Designing an antibody Fv against a type III secretion system chaperone

The target is a type III secretion system chaperone from Methylobacterium: MGLGQHTDRLLAELGDLAGIDLTPDADGVATVLLDGVRISIECPEESPFLYLHAALWRLGPDRAREIEEAMRANLFGLPLSGAWLALDGASDEVVLCSAARSAGLAPDDLAALIEAMAGAARDLQARRTAPAAEEATAPVADGPNWIRI

The starting Fv, with heavy (H:) and light (L:) chains each numbered sequentially, is: VH: DVQLQESGPSLVKPSQTLSLTCSVTGDSISVNVWSWIRKFPGNRLEYMGYVQKSGNTYYNPSLKSRISITRDTSKNQYYLDLNSVTTEDTATYYCANRKLEYWGQGTLVTVSA VL: DIVLTQSPATLSVTPGNSVSLSCRASQSDEDGFHWYQQKSHESPRLLIKAASTLMSGIPSRFSGSGSGTDFTLSINSVETEDFGMYFCQQASLRLSTFGGGTKLEIK

All structures and binding effects here are computed rather than measured, and may be mistaken.

Round 1. The substitutions are Q to N at position L:27, S to L at L:28, S to A at L:92 and L to S at L:93. Originally, L:Q27 and L:S28 hydrogen-bond to target G36 and R38, L:S92 touches target L33, and L:L93 lies against target I20, L34 and I114. Note: this set is expected to weaken the complex greatly. No reliable pose emerges, but serine at L:93 plausibly sacrifices hydrophobic contact.

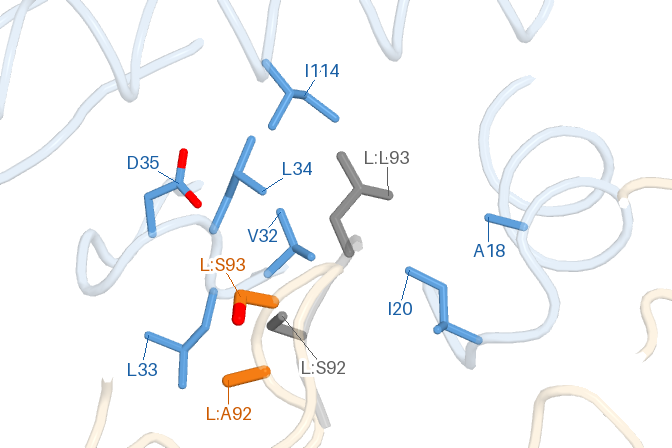
L to S at L:93 and S to A at L:92, overlaid on the earlier pose, with old side chains gray, new ones orange and target residues, including L33, L34 and I114, blue. Dashes in these pictures mark polar contacts in a single prediction; the discussion ignores those that don't recur across predictions.

Round 2. V to L at position H:33 accompanies K to L at H:99. The valine touches target L17 and G19, the lysine G19 and I20. For binding, the predicted verdict is unfavorable. The variant cannot be placed with confidence, so the cause stays open.

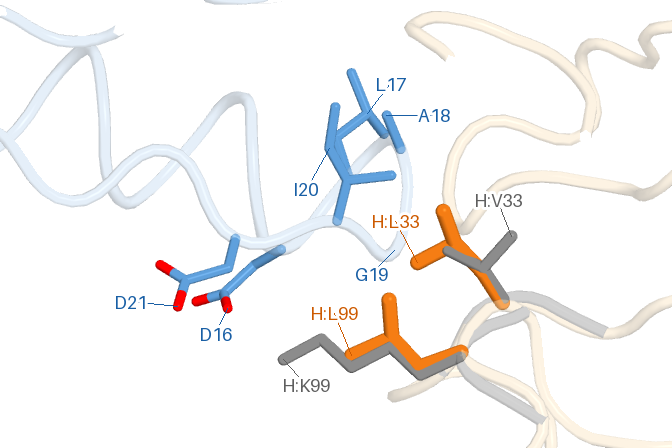
V to L at H:33 and K to L at H:99, overlaid on the earlier pose near target L17, G19 and I20.

Round 3. K to D at position H:99 and S to Y at L:92 replace residues touching target G19 and I20, and L33, respectively. Carrying both, the binder is predicted to be severely impaired relative to the running best. Its placement is uncertain; aspartate may be repelled by nearby target acids, or tyrosine may be too bulky.

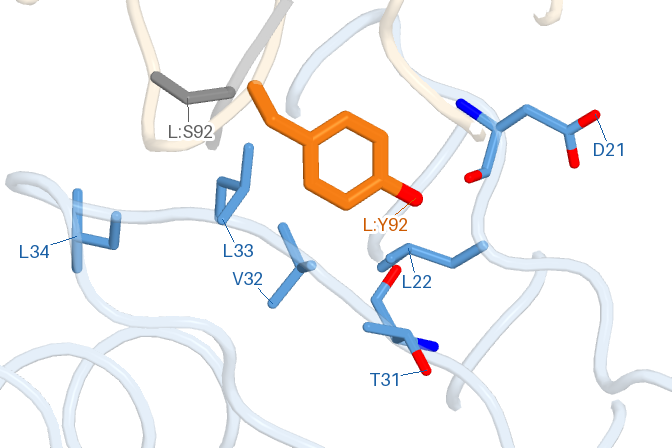
S to Y at L:92, overlaid on the earlier pose near target T31, V32 and L33.

Round 4. Here CDR-L3 takes S to I at position L:92, L to Y at L:93 and R to E at L:94. The old residues cover target L33 and L34, and L:R94 forms a salt bridge with target E115. Adding these substitutions should, by prediction, make binding much weaker. No dependable structure results, though glutamate facing E115 suggests repulsion.

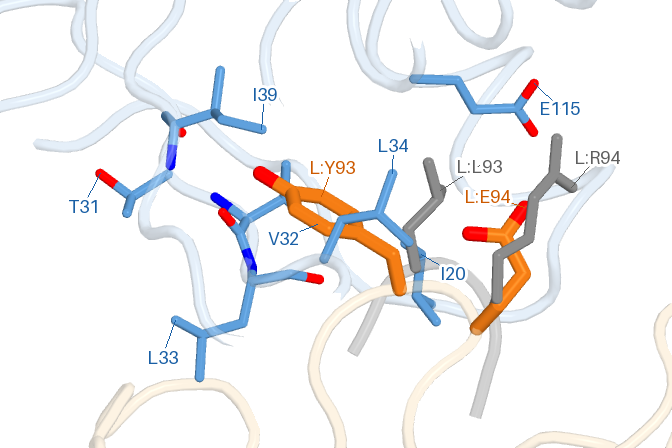
L to Y at L:93 and R to E at L:94, overlaid on the earlier pose near target L34 and E115.

Round 5. The starting design, still the running best, receives S to T at position H:30, D to S at L:29 and L to M at L:93. H:S30 has no lasting contact, L:D29 touches target L33, and L:L93 pairs with that residue's backbone. Note: the trio is expected to strengthen the complex, and is kept. L:S29 hydrogen-bonds to the target T31 backbone, L:M93 newly reaches target L14, A18, V32 and A111, and H:K99 and L:K49 gain salt bridges to target D21. Fuller packing between the target's helices and strand may contribute.

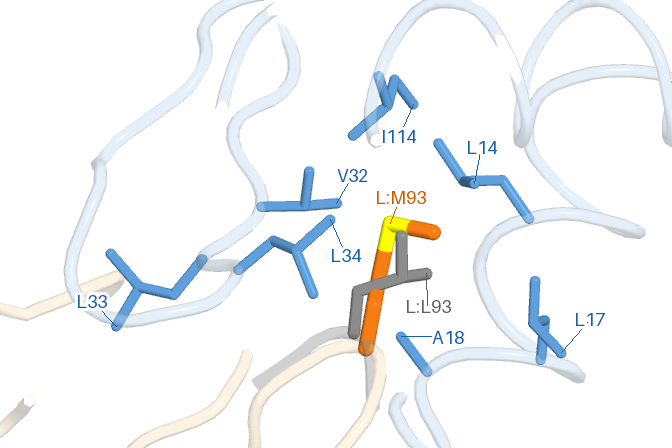
L to M at L:93, among target L14, A18, V32, L34 and I114.

Round 6. Two reversions, S to D at position L:29 and M to L at L:93, join D to S at L:31 and S to E at L:92. Beforehand, L:S29 and L:M93 hold the contacts just described, L:D31 grazes target D21, and L:S92 bonds to the target L33 backbone. The computed call on binding is favorable, and all four carry forward. L:L93 retains most of methionine's contacts, L:S31 pairs backbones with target D21, and L:E92 hydrogen-bonds to the backbone of target D35 and G36. These bonds may outweigh placing glutamate near the negative D35.

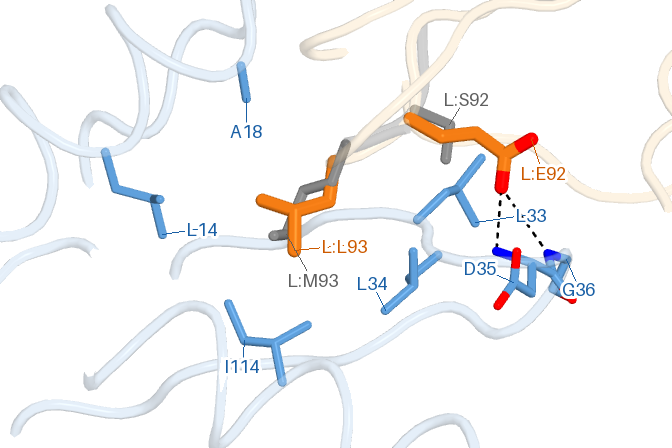
M to L at L:93 and S to E at L:92, beside target L33, L34, D35 and G36.

Round 7. A to S at position L:91 alters a residue that only brushes target G19 and I20. With it, the binder is improved in modelled binding and becomes the running best. Serine itself makes little contact, but H:K53 and H:K99 gain salt bridges to target D16 and D21 while some other bonds lapse. The benefit is probably indirect.

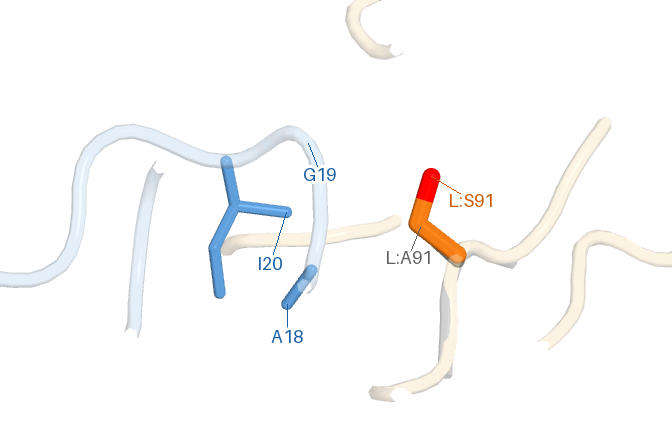
A to S at L:91, beside target A18, G19 and I20.

Round 8. S to G at position L:91 comes with R to L at L:94. The serine skims the target, while the arginine touches target L34 and pairs with E115. Note: the pair is expected to weaken the complex sharply, and is dropped. Leucine touches both target residues but cannot form a salt bridge, and the D21 bridges also disappear. Lost charge pairing or a glycine-loosened loop could be responsible.

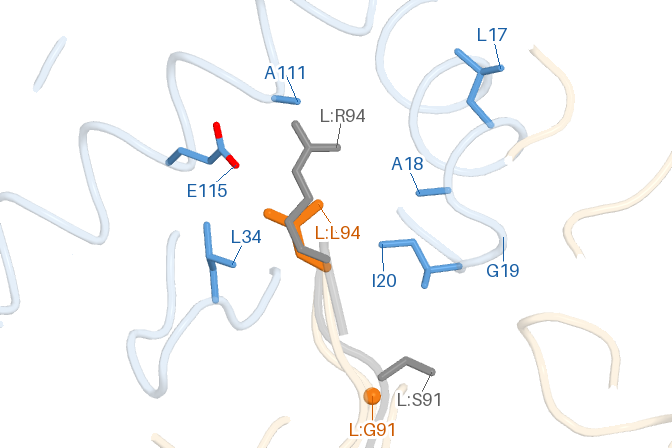
R to L at L:94 and S to G at L:91, near target I20, L34 and E115.

Round 9. The substitutions are K to P at position H:99, G to R at L:32, K to Q at L:49 and L to F at L:93. Both lysines pair with target D21, L:G32 grazes target I20, and L:L93 occupies the hydrophobic patch. The prediction for binding is strongly unfavorable, so none is kept. L:F93 reaches the same patch and L:R32 adds hydrogen bonds, but both salt bridges go and H:R98 loses contacts. Proline may distort CDR-H3, though no substitution is isolated.

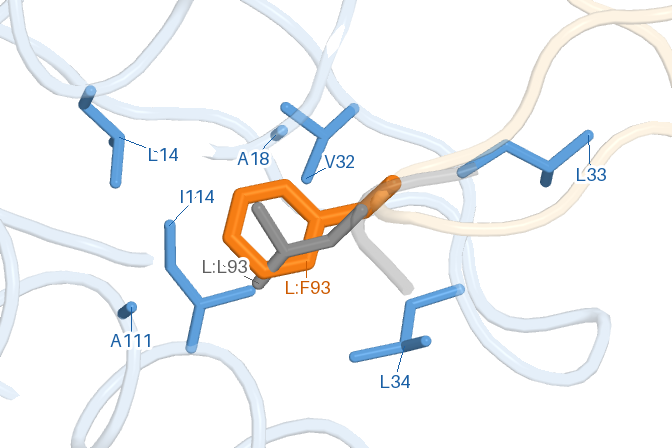
L to F at L:93, among target L14, V32, L34 and I114.

Round 10. Q to H at position H:52, K to Y at H:99 and S to Y at L:31 replace residues that respectively touch target L17, pair with D21 and skim I20. Carrying them, the binder is predicted to fall far below the running best, which stands. Without a trustworthy pose, crowding by the rings is only a guess.

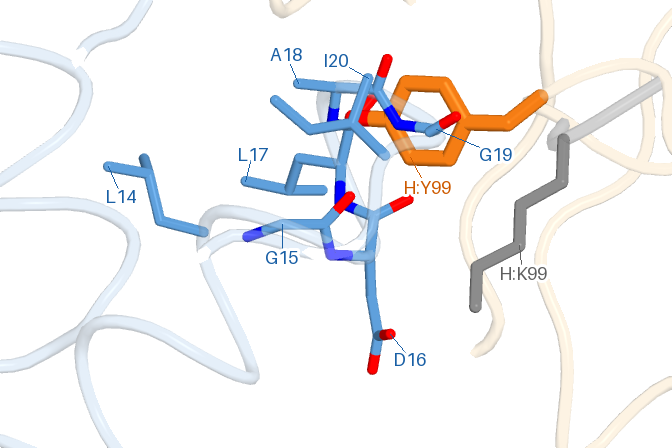
K to Y at H:99, overlaid on the earlier pose near target D16, G19 and I20.

Round 11. V to P at position H:33 and S to T at L:91 change residues in faint contact with the target stretch from D16 to I20. Adding them should leave predicted binding about the same, and neither is retained. H:P33 now meets target G19 and L:T91 meets I20, perhaps offsetting lost bonds to target L17 and D21.

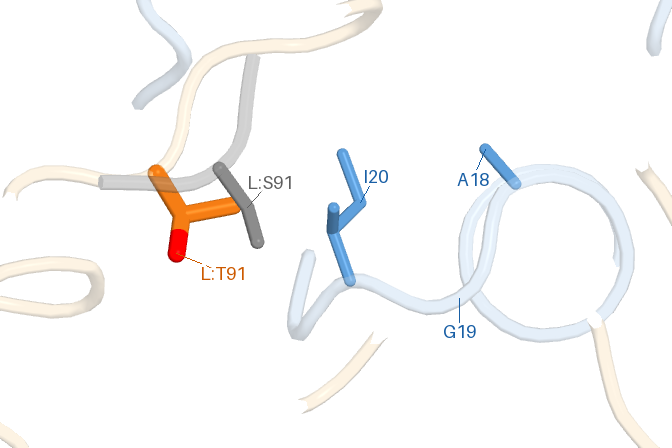
S to T at L:91, beside target A18, G19 and I20.

Round 12. R to K at position H:98 joins D to S at L:29 and L to S at L:93. The arginine hydrogen-bonds to the backbone of target L17 and A18, the aspartate touches T31, and the leucine fills the hydrophobic patch. Note: a much weaker complex is expected, and the set is discarded. The pose is unresolved. Since L:S29 appears in an earlier improvement, the other two substitutions are likelier causes.

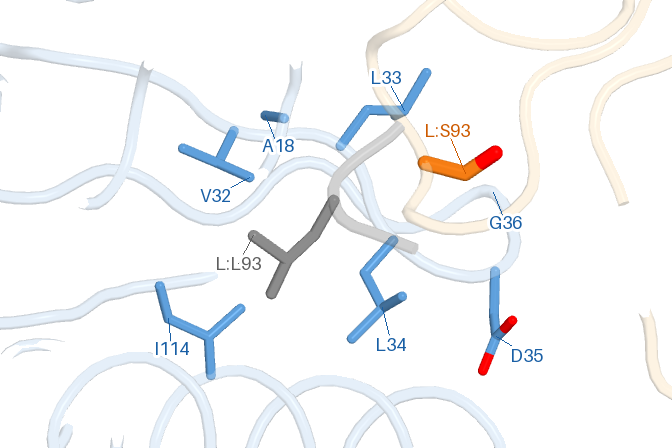
L to S at L:93, overlaid on the earlier pose near target V32, L34 and I114.

Round 13. R to W at position H:98 alone replaces the arginine bonded to target L17 and A18. The computed effect on binding is highly unfavorable, so arginine stays. Tryptophan rests against target L17, A18 and G19 without those hydrogen bonds, and heavy-chain salt bridges to D16 and D21 vanish. An aromatic ring apparently cannot replace this flexible, charged donor.

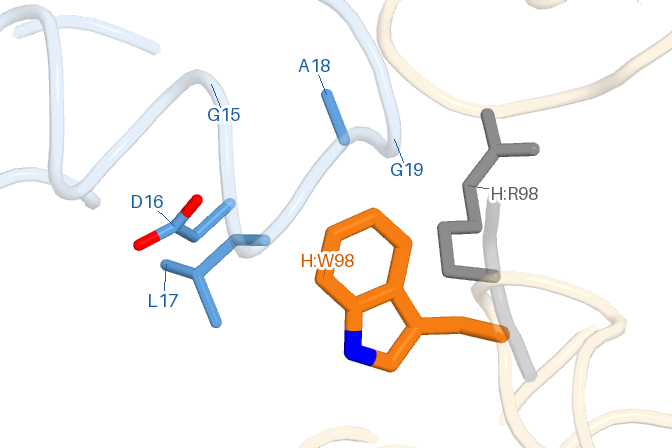
R to W at H:98, beside target L17, A18 and G19.

Round 14. Q to S at position L:27 accompanies D to N at L:29. The glutamine lies against target G36 and R38, the aspartate against T31. Carrying both, the binder improves in predicted binding and becomes the running best. L:S27 and L:N29 hydrogen-bond to the backbone of target G36 and T31, which may explain the gain. Both salt bridges to target D21 are lost, suggesting that they are dispensable.

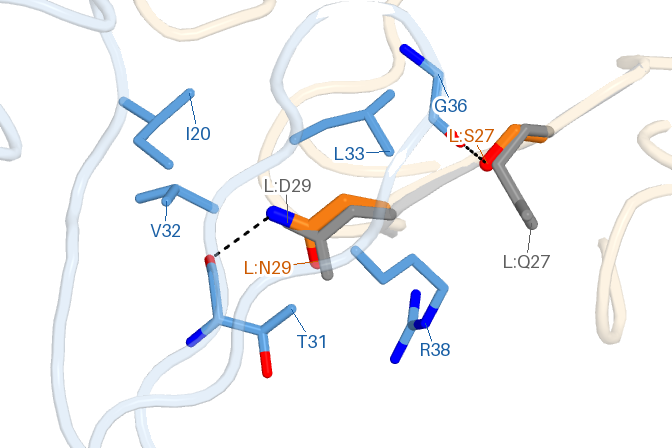
Q to S at L:27 and D to N at L:29, near target T31, G36 and R38.

Round 15. N to H at position H:56 and Y to F at H:58 change residues lacking stable contacts, while S to D at L:27 and S to T at L:28 change those bonded to target G36 and R38. Adding all four should weaken modelled binding, and they are set aside. H:H56 bonds to target D108 and L:D27 forms a salt bridge with R38, but both serines' hydrogen bonds disappear. The old bonds may be worth more than the new.

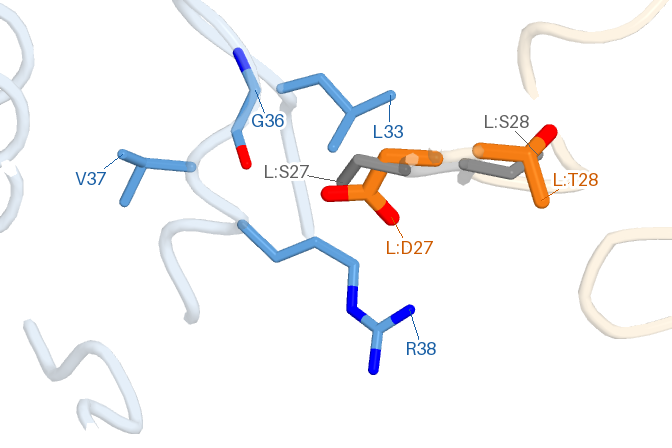
S to D at L:27 and S to T at L:28, near target G36 and R38.

Round 16. S to N at position L:31 enlarges a residue that lightly touches target D21 and T31. Note: this substitution is expected to weaken the complex greatly, and is not kept. Asparagine settles against target I20, the pose shifts, and the heavy chain loses contacts with target D16, L17 and G19. The extra bulk seems to displace the binder.

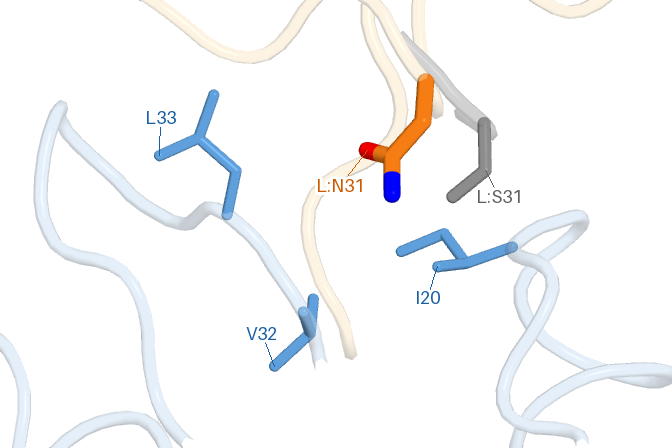
S to N at L:31 near target I20, V32 and L33, with the old binder overlaid on the new pose.

The overall best comes from round 14 and is predicted to bind far better than the start, with a confidently modelled interface. Its new residues are H:T30, L:S27, L:N29, L:S31, L:S91 and L:E92: VH: DVQLQESGPSLVKPSQTLSLTCSVTGDSITVNVWSWIRKFPGNRLEYMGYVQKSGNTYYNPSLKSRISITRDTSKNQYYLDLNSVTTEDTATYYCANRKLEYWGQGTLVTVSA VL: DIVLTQSPATLSVTPGNSVSLSCRASSSNESGFHWYQQKSHESPRLLIKAASTLMSGIPSRFSGSGSGTDFTLSINSVETEDFGMYFCQQSELRLSTFGGGTKLEIK

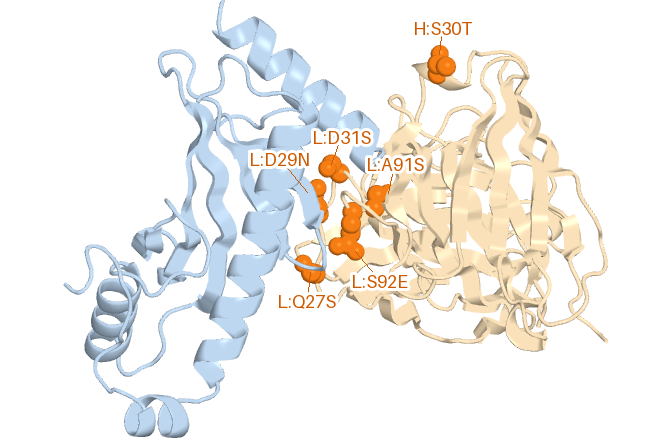
The final complex, with the target pale blue, the binder pale orange and side chains that differ from the start as orange spheres.

For this target, the predictions favor a light chain fitted along the strand around target L33. L:93 pairs with that backbone and suits leucine or methionine against target L34 and I114, while L:R94 supplies a positive charge opposite target E115. Polar L:S27, L:N29 and L:E92 bond to the target backbone, and L:S28 holds target R38. These preferences are inferred from combined substitutions.

Single substitutions give firmer guidance: serine over alanine at L:91, serine over asparagine at L:31, and arginine over tryptophan at H:98. The predictions also favor keeping H:K99, although it is only ever replaced alongside other residues. With the same caution, they argue against serine or aromatic rings at L:93 and against removing the positive charge at L:94.